# Side-chain changes in a minibinder for an HPt domain

The target was an HPt domain-containing protein from Spirochaetota.

Target sequence: MDANDIFKGMEGIRKEYLINILEQGEKIKTLFLDGNIQNHLPEIRTFAHQISGSGSSYGFEFITEAGRSISSGVKNEEYQDTLKIIQNLLVKIKETVKTL

Starting binder sequence: MSELAERLREVAKKKRGQLSEEDIREIKRKFIWQFSLEKMMKLVELLVAIAEGDDAAIDEAVKEIENADYDPFDIDALEKFIEALE

Folding the sequences together gives this model.
């Protein structure tokens, strides 16, 4: 068994990364729409930090930038702006998956 | 971090020969968004070493993981990775 086989090459792993971010981001969006953001701030901050830390390593600078913007928006209690950032991120992920 | 790496080594060696290719892919899918690409590759190399039952490869992979740079979120994710492996 070879680690390269598990990764399925660089394009395969980049696509898998995007699909996973999309799944997690849909959950985070639901937390905003639910109206109980205060009860979920740690989860949202963790999501934002982890995508900001991982995005560029997979070649997706826009994900890293979105993570930073989500972190800033939560910190500044700009929840409507932050929801818009999340929604735009998910749209761009879906578009990017089609190009891989 | 030395304590976490030693726990990882212990769990990995207890698990040797007990991971299928599908188990590795499931674990990778669960954690892929939580680590940089470089860290995720090191974790997958460990999982492969476990599946092949190669103690020397396990020791080398754990050393590579231990030597990477981790912030507190990475440490939390690595703890969850170890729990998933148990």
């Amino acid at each position: 068994m070879d680690a390269n086989d598990i990764f399925k090459g660089m394009e395969g792993i980049r696509k898998e990364y995007l699909i996973n971010i999309l799944e997690q981001g849909e959950k985070i969006k639901t937390l905003f729409l639910d109206g109980n953001i205060q009860n979920h701030l740690p989860e949202i901050r963790t999501f934002a930090h982890q995508i900001s830390g991982s995005g560029s390593s997979y070649g997706f600078e826009f994900i890293t930038e979105a993570g930073r913007s989500i972190s800033s928006g939560v910190k500044n209690e700009e929840y409507q702006d932050t929801l818009k950032i999340i929604q735009n991120l998910l749209v761009k992920i879906k578009e990017t998956v089609k190009t891989l | 971090m030395s304590e976490l790496a030693e726990r990882l080594r212990e769990v990995a060696k207890k698990k040797r020969g007990q991971l299928s290719e599908e188990d590795i892919r499931e674990i990778k899918r669960k954690f892929i968004w939580q680590f940089s690409l470089e860290k995720m590759m090191k974790l997958v190399e460990l999982l492969v070493a476990i599946a092949e039952g190669d103690d020397a490869a396990i020791d080398e992979a754990v050393k590579e993981i231990e030597n990477a740079d981790y912030d507190p979120f990475d440490i939390d994710a690595l703890e969850k990775f170890i729990e998933a492996l148990e």

All structures and binding outcomes described here were predicted computationally rather than measured.

## The central loop and its neighboring helices

In step 1, the W33Y and A57G variant was set against the starting design, and its predicted binding was superior. In the binder's central loop, Tyr33 kept tryptophan's contacts with target Ile21, Gln24, Phe47 and Gln50 and its backbone hydrogen bond to Ser54, while also reaching Tyr17 and Asn20. The smaller ring may have fitted this partly polar site better. Binder position 57 made no steady contact before or after. This variant became the current lead.

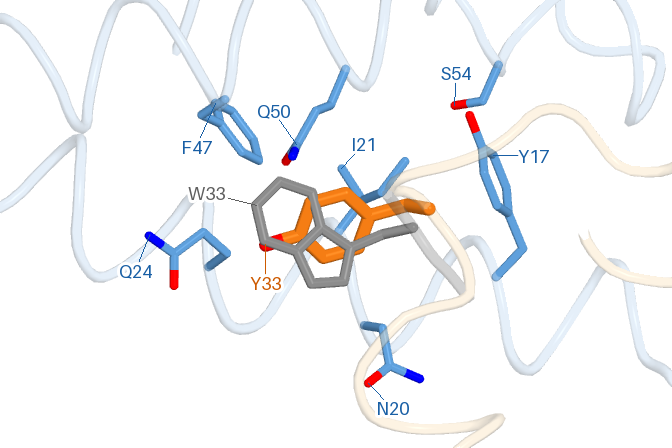
W33Y beside target Tyr17, Asn20, Ile21, Gln24, Phe47, Gln50 and Ser54, with the old side chain gray, the new one orange and target residues blue. These views use one predicted model apiece and draw its polar contacts as dashes; a bond that most other predictions lack is treated as absent in the text.

Given K28A in helix 2 at step 2, the model expected improved binding. Binder Lys28 had formed a salt bridge with target Glu16. Ala28 instead rested against target Phe7, and binder Arg29 took over the bridge. A small nonpolar group plausibly suited the aromatic neighbor, with the charge pairing preserved. The change was carried forward.

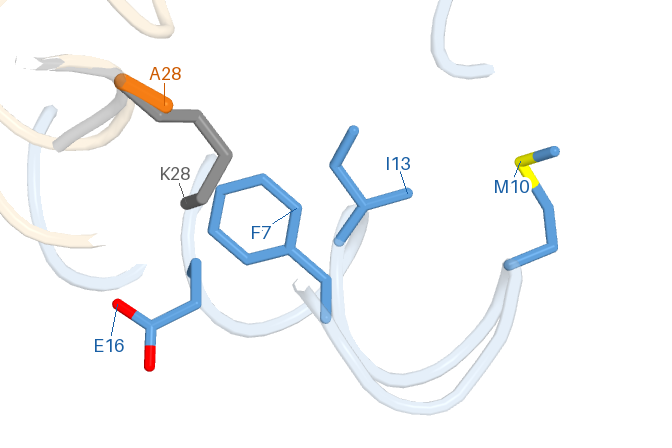
K28A with target Phe7, Met10, Ile13 and Glu16.

For the Y33S and V48W variant in step 3, predicted affinity declined sharply. Binder Ser33 hydrogen-bonded to target Gln24 and Gln50 but gave up the ring's broad packing. In helix 3, Trp48 touched only target Ile6, where valine had also met Met1 and Ala3. Either loss could have contributed, and neither change was kept.

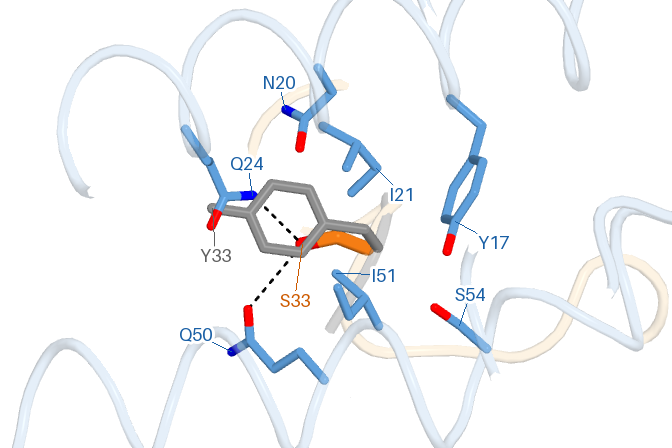
Y33S with target Tyr17, Asn20, Ile21, Gln24, Gln50 and Ser54.

## The aromatic contacts

In step 4, A68F with F73Y was predicted to be beneficial for binding. In binder helix 5, Tyr73 lay against target Thr46 and His49, as phenylalanine had, and loop position 68 still had no steady contact. The contacts did not explain the gain. Both changes entered the current lead.

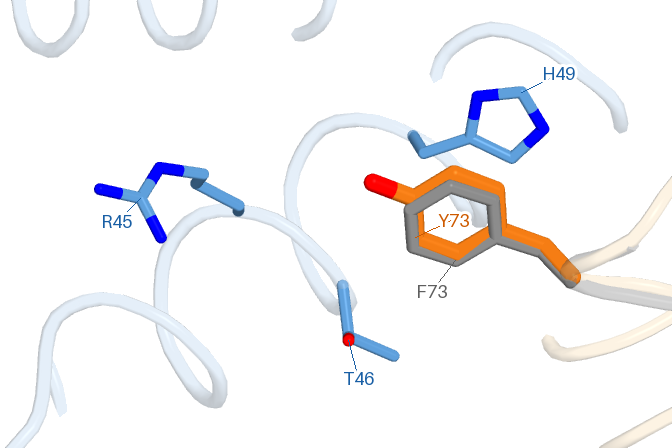
F73Y with target Arg45, Thr46 and His49.

The Y33W variant of step 5 was expected to lose affinity. Restoring tryptophan removed this position's contacts with target Tyr17 and Asn20 and its backbone hydrogen bond to Ser54. Binder Ile32 also lost its backbone bond to target Tyr58, suggesting that the larger ring displaced the loop. This single change isolated the preference for tyrosine, which was retained.

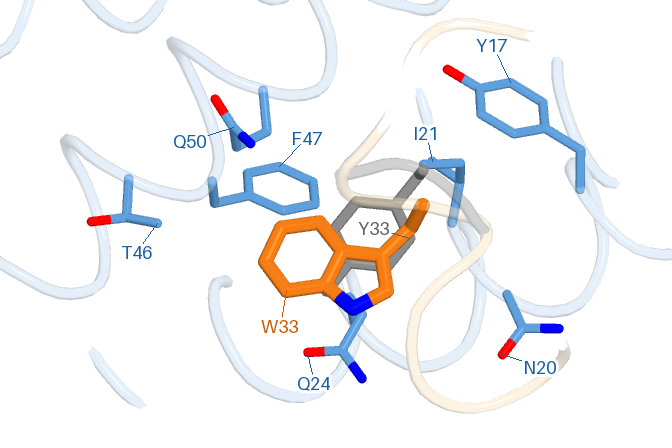
Y33W with target Tyr17, Asn20, Ile21, Gln24, Phe47 and Gln50.

## The target's N-terminal region and Glu16

Step 6 compared the I24Y and E52K variant with the current lead and found its modelled binding inferior. In binder helix 2, Tyr24 met the same target residues as isoleucine, Met1 and Ile6. In helix 3, Lys52 only grazed target Met1, losing glutamate's hydrogen bond to that backbone. Lysine's side chain cannot accept such a bond, which may account for part of the decline. Both changes were dropped.

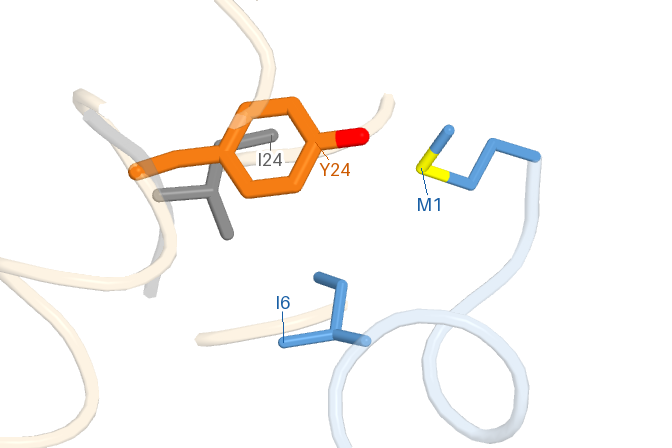
I24Y with target Met1 and Ile6.

With R25L and R29Y in step 7, the model expected diminished binding. Binder Leu25 preserved the contact with target Ile6. Binder Tyr29 still touched target Glu16 but could not form a salt bridge, and losing that charge pair was a plausible cost. The current lead was unchanged.

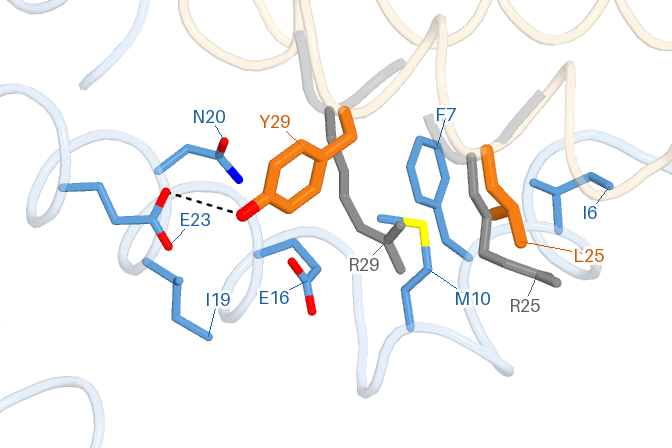
R25L and R29Y with target Ile6, Phe7, Glu16 and Asn20.

Predicted affinity fell steeply for the E21D and F35Y variant in step 8. Binder Asp21 in helix 2 still touched target Met1, and loop position 35 remained at the fringe of target Ser54 and Tyr58. These contacts offered little explanation, although binder Gln34 lost its hydrogen bond to target Gln50 and helix 3 lost some packing. The variant was set aside.

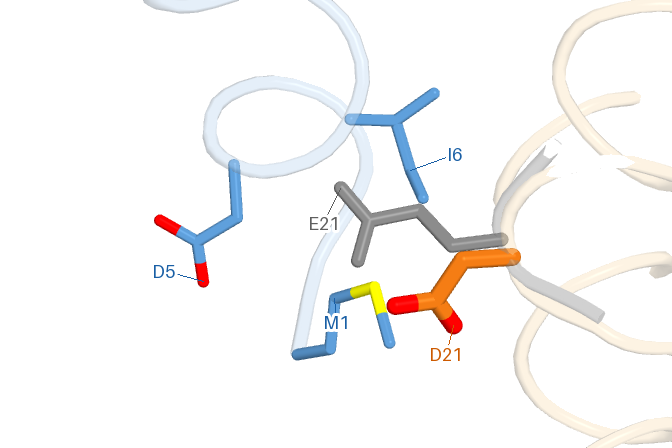
E21D with target Met1, Asp5 and Ile6.

In step 9, R29E with Y73E was predicted to be strongly detrimental. Binder Glu29 placed a negative charge beside target Glu16, replacing attraction with likely repulsion. Binder Glu73 kept contact with target His49 but lost Thr46, which the ring had covered. The two effects could not be separated, and neither change was adopted.

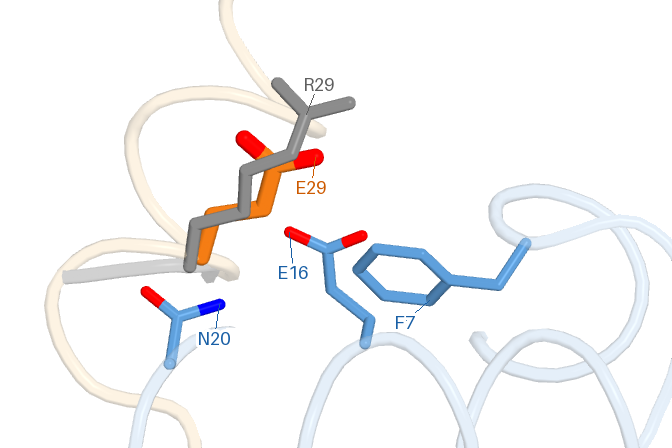
R29E with target Phe7, Glu16 and Asn20.

The A28N and R29K variant of step 10 was expected to give up affinity. Binder Asn28 set a polar amide against target Phe7. Binder Lys29, although still positive, made only glancing contact with target Glu16, Asn20 and Glu23 and formed no salt bridge, so arginine's reach and shape may have mattered. The current lead stood.

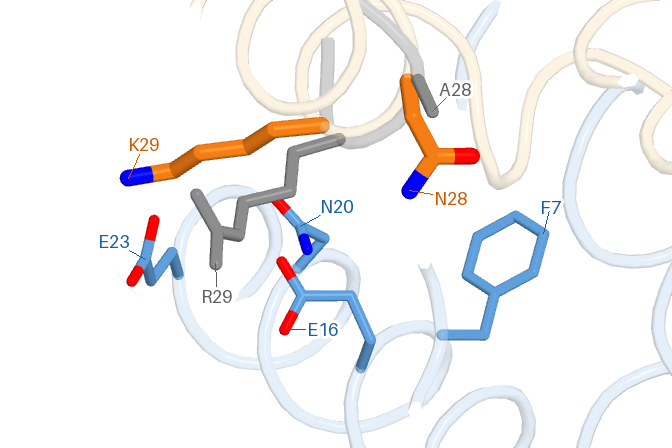
A28N and R29K with target Phe7, Glu16, Asn20 and Glu23.

## The loop and helix 3

Set against the current lead in step 11, the Q34I and V44R variant showed far inferior predicted binding. Binder Ile34 still touched target Gln50 but could not make glutamine's hydrogen bond. Binder Arg44 traded valine's contacts with target Ala3 and Ile6 for Phe7 and Ile13, bringing a charge into a nonpolar patch. Either could have been costly, and both were discarded.

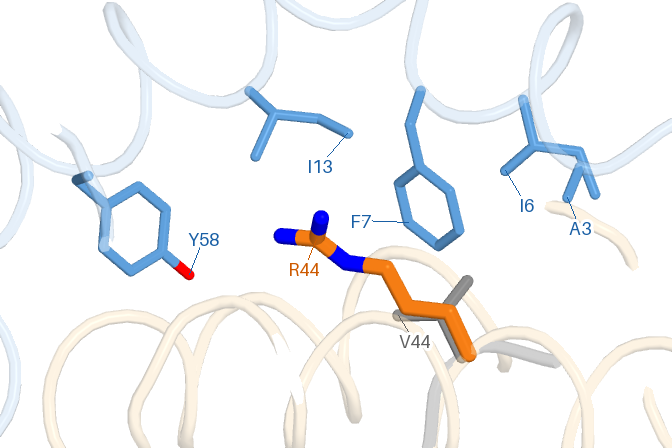
V44R with target Ala3, Ile6, Phe7, Ile13 and Tyr58.

Given I32E and E52A in step 12, the model expected greatly diminished binding and could not place the binder reliably, leaving the new contacts unknown. Binder Ile32 had sat against target Glu16, Tyr17 and Asn20, with a backbone hydrogen bond to Tyr58. Glutamate there might repel Glu16, while Ala52 could not supply the side-chain bond to target Met1. Neither change was kept.

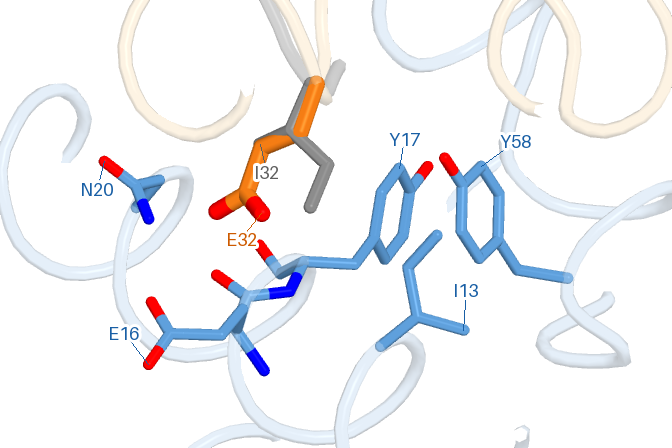
I32E, laid onto the earlier design's pose, with target Ile13, Glu16, Tyr17, Asn20 and Tyr58.

For the I32K and Y73F variant in step 13, predicted affinity dropped sharply, again without a dependable binding arrangement. Phe73 had been tolerated in earlier designs, making Lys32 the likelier cause. Since variants with either charge at binder position 32 fared poorly, the site probably needed nonpolar packing. The current lead was retained.

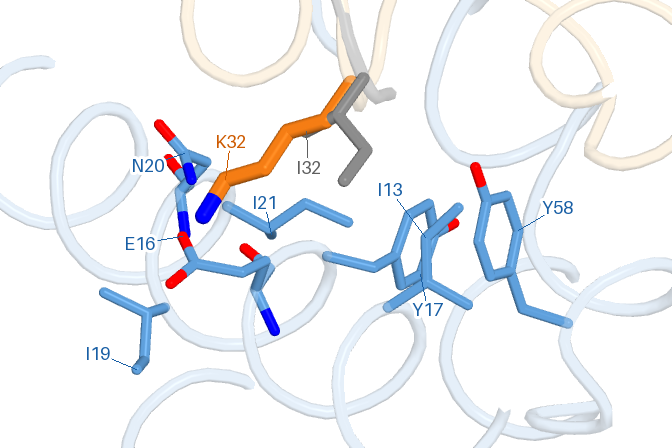
I32K, laid onto the earlier design's pose, with target Ile13, Glu16, Tyr17, Asn20 and Tyr58.

## Helix 2 and the adjoining loop

In step 14, A28T with E52Q was predicted to be roughly neutral for binding. Binder Thr28 kept the contact with target Phe7, and binder Gln52 kept the hydrogen bond to the Met1 backbone. That bond apparently did not require a negative charge. The changes were not carried forward.

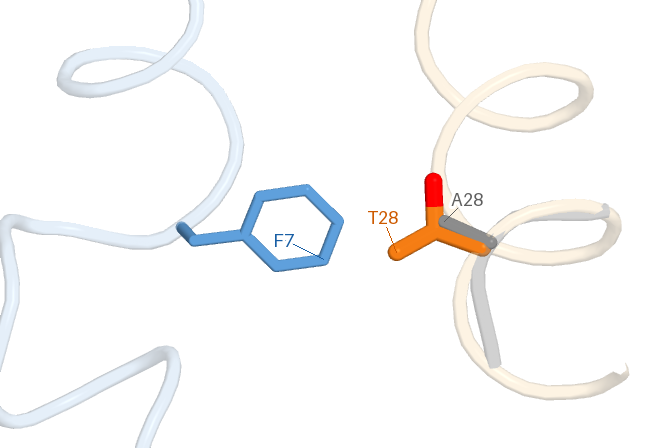
A28T with target Phe7.

The E21G and R29L variant of step 15 was expected to keep about the affinity of the current lead. Binder Gly21 only brushed target Met1 and Ile6. Binder Leu29 lay against target Phe7 and Glu16, while binder Arg25 took up the salt bridge to Glu16. This handover, unavailable in step 7, may have offset the loss of Arg29. The current lead remained in place.

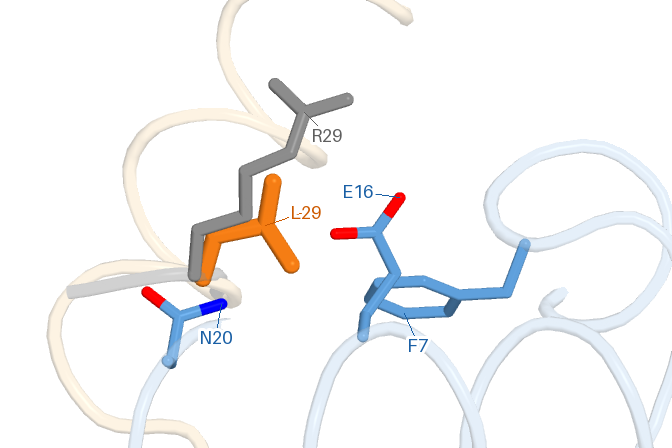
R29L with target Phe7, Glu16 and Asn20.

Step 16 set the Q34N variant against the current lead, and its computed binding was far inferior. Binder Asn34 still touched and hydrogen-bonded to target Gln50, while neighboring Tyr33 lost target Asn20 and gained Ile51. The shorter side chain may have shifted the loop, but the contacts did not explain so large a decline. Gln34 was kept.

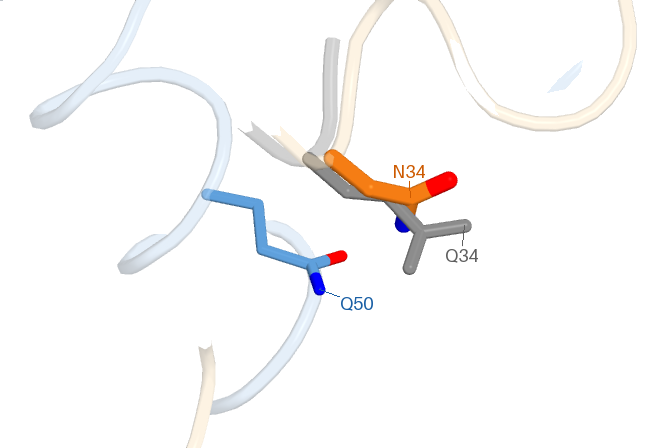
Q34N with target Gln50.

## The resulting interface

The best design was that of step 4, carrying K28A, W33Y, A57G, A68F and F73Y. Its predicted binding was far better than that of the starting design, and its interface was modelled with confidence.

Final binder sequence: MSELAERLREVAKKKRGQLSEEDIREIARKFIYQFSLEKMMKLVELLVAIAEGDDAGIDEAVKEIENFDYDPYDIDALEKFIEALE

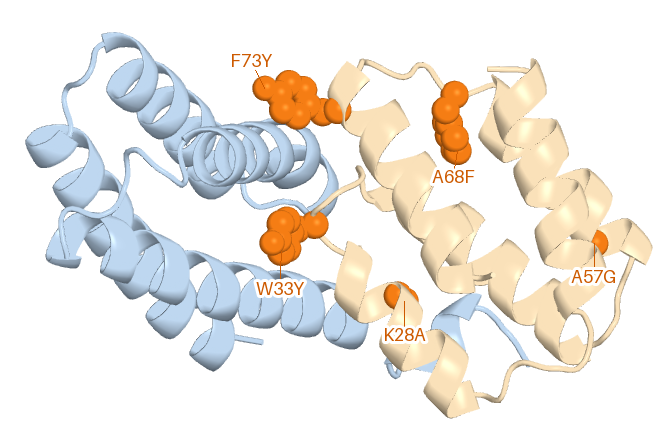
The final complex, with the target pale blue, the binder pale orange and side chains that differ from the start as orange spheres.

The predictions favored a closely fitted central loop in the binder: nonpolar Ile32 against target Tyr17, Tyr33 spanning target Tyr17 to Gln24 along with Phe47 and Gln50, and Gln34 bonded to target Gln50. In helix 2, they favored a small residue at position 28 beside target Phe7 and an arginine, at 29 or possibly 25, paired with target Glu16.

The best design also covered the target's N-terminal patch with nonpolar Ile24, Val44 and Val48, and anchored Leu37, which was never varied, against target Met10, Ile13, Ser57 and Tyr58. A hydrogen-bond acceptor at binder position 52 appeared to suit the target's Met1 backbone, and an aromatic ring at 73 suited target Thr46 and His49.

Single changes in the models argued against lysine at binder position 28, tryptophan at 33 and asparagine at 34. Less certainly, because the changes came in pairs, the predictions disfavored charge at 32 or 44, serine at 33, a bulky ring at 48 and an acidic residue facing target Glu16.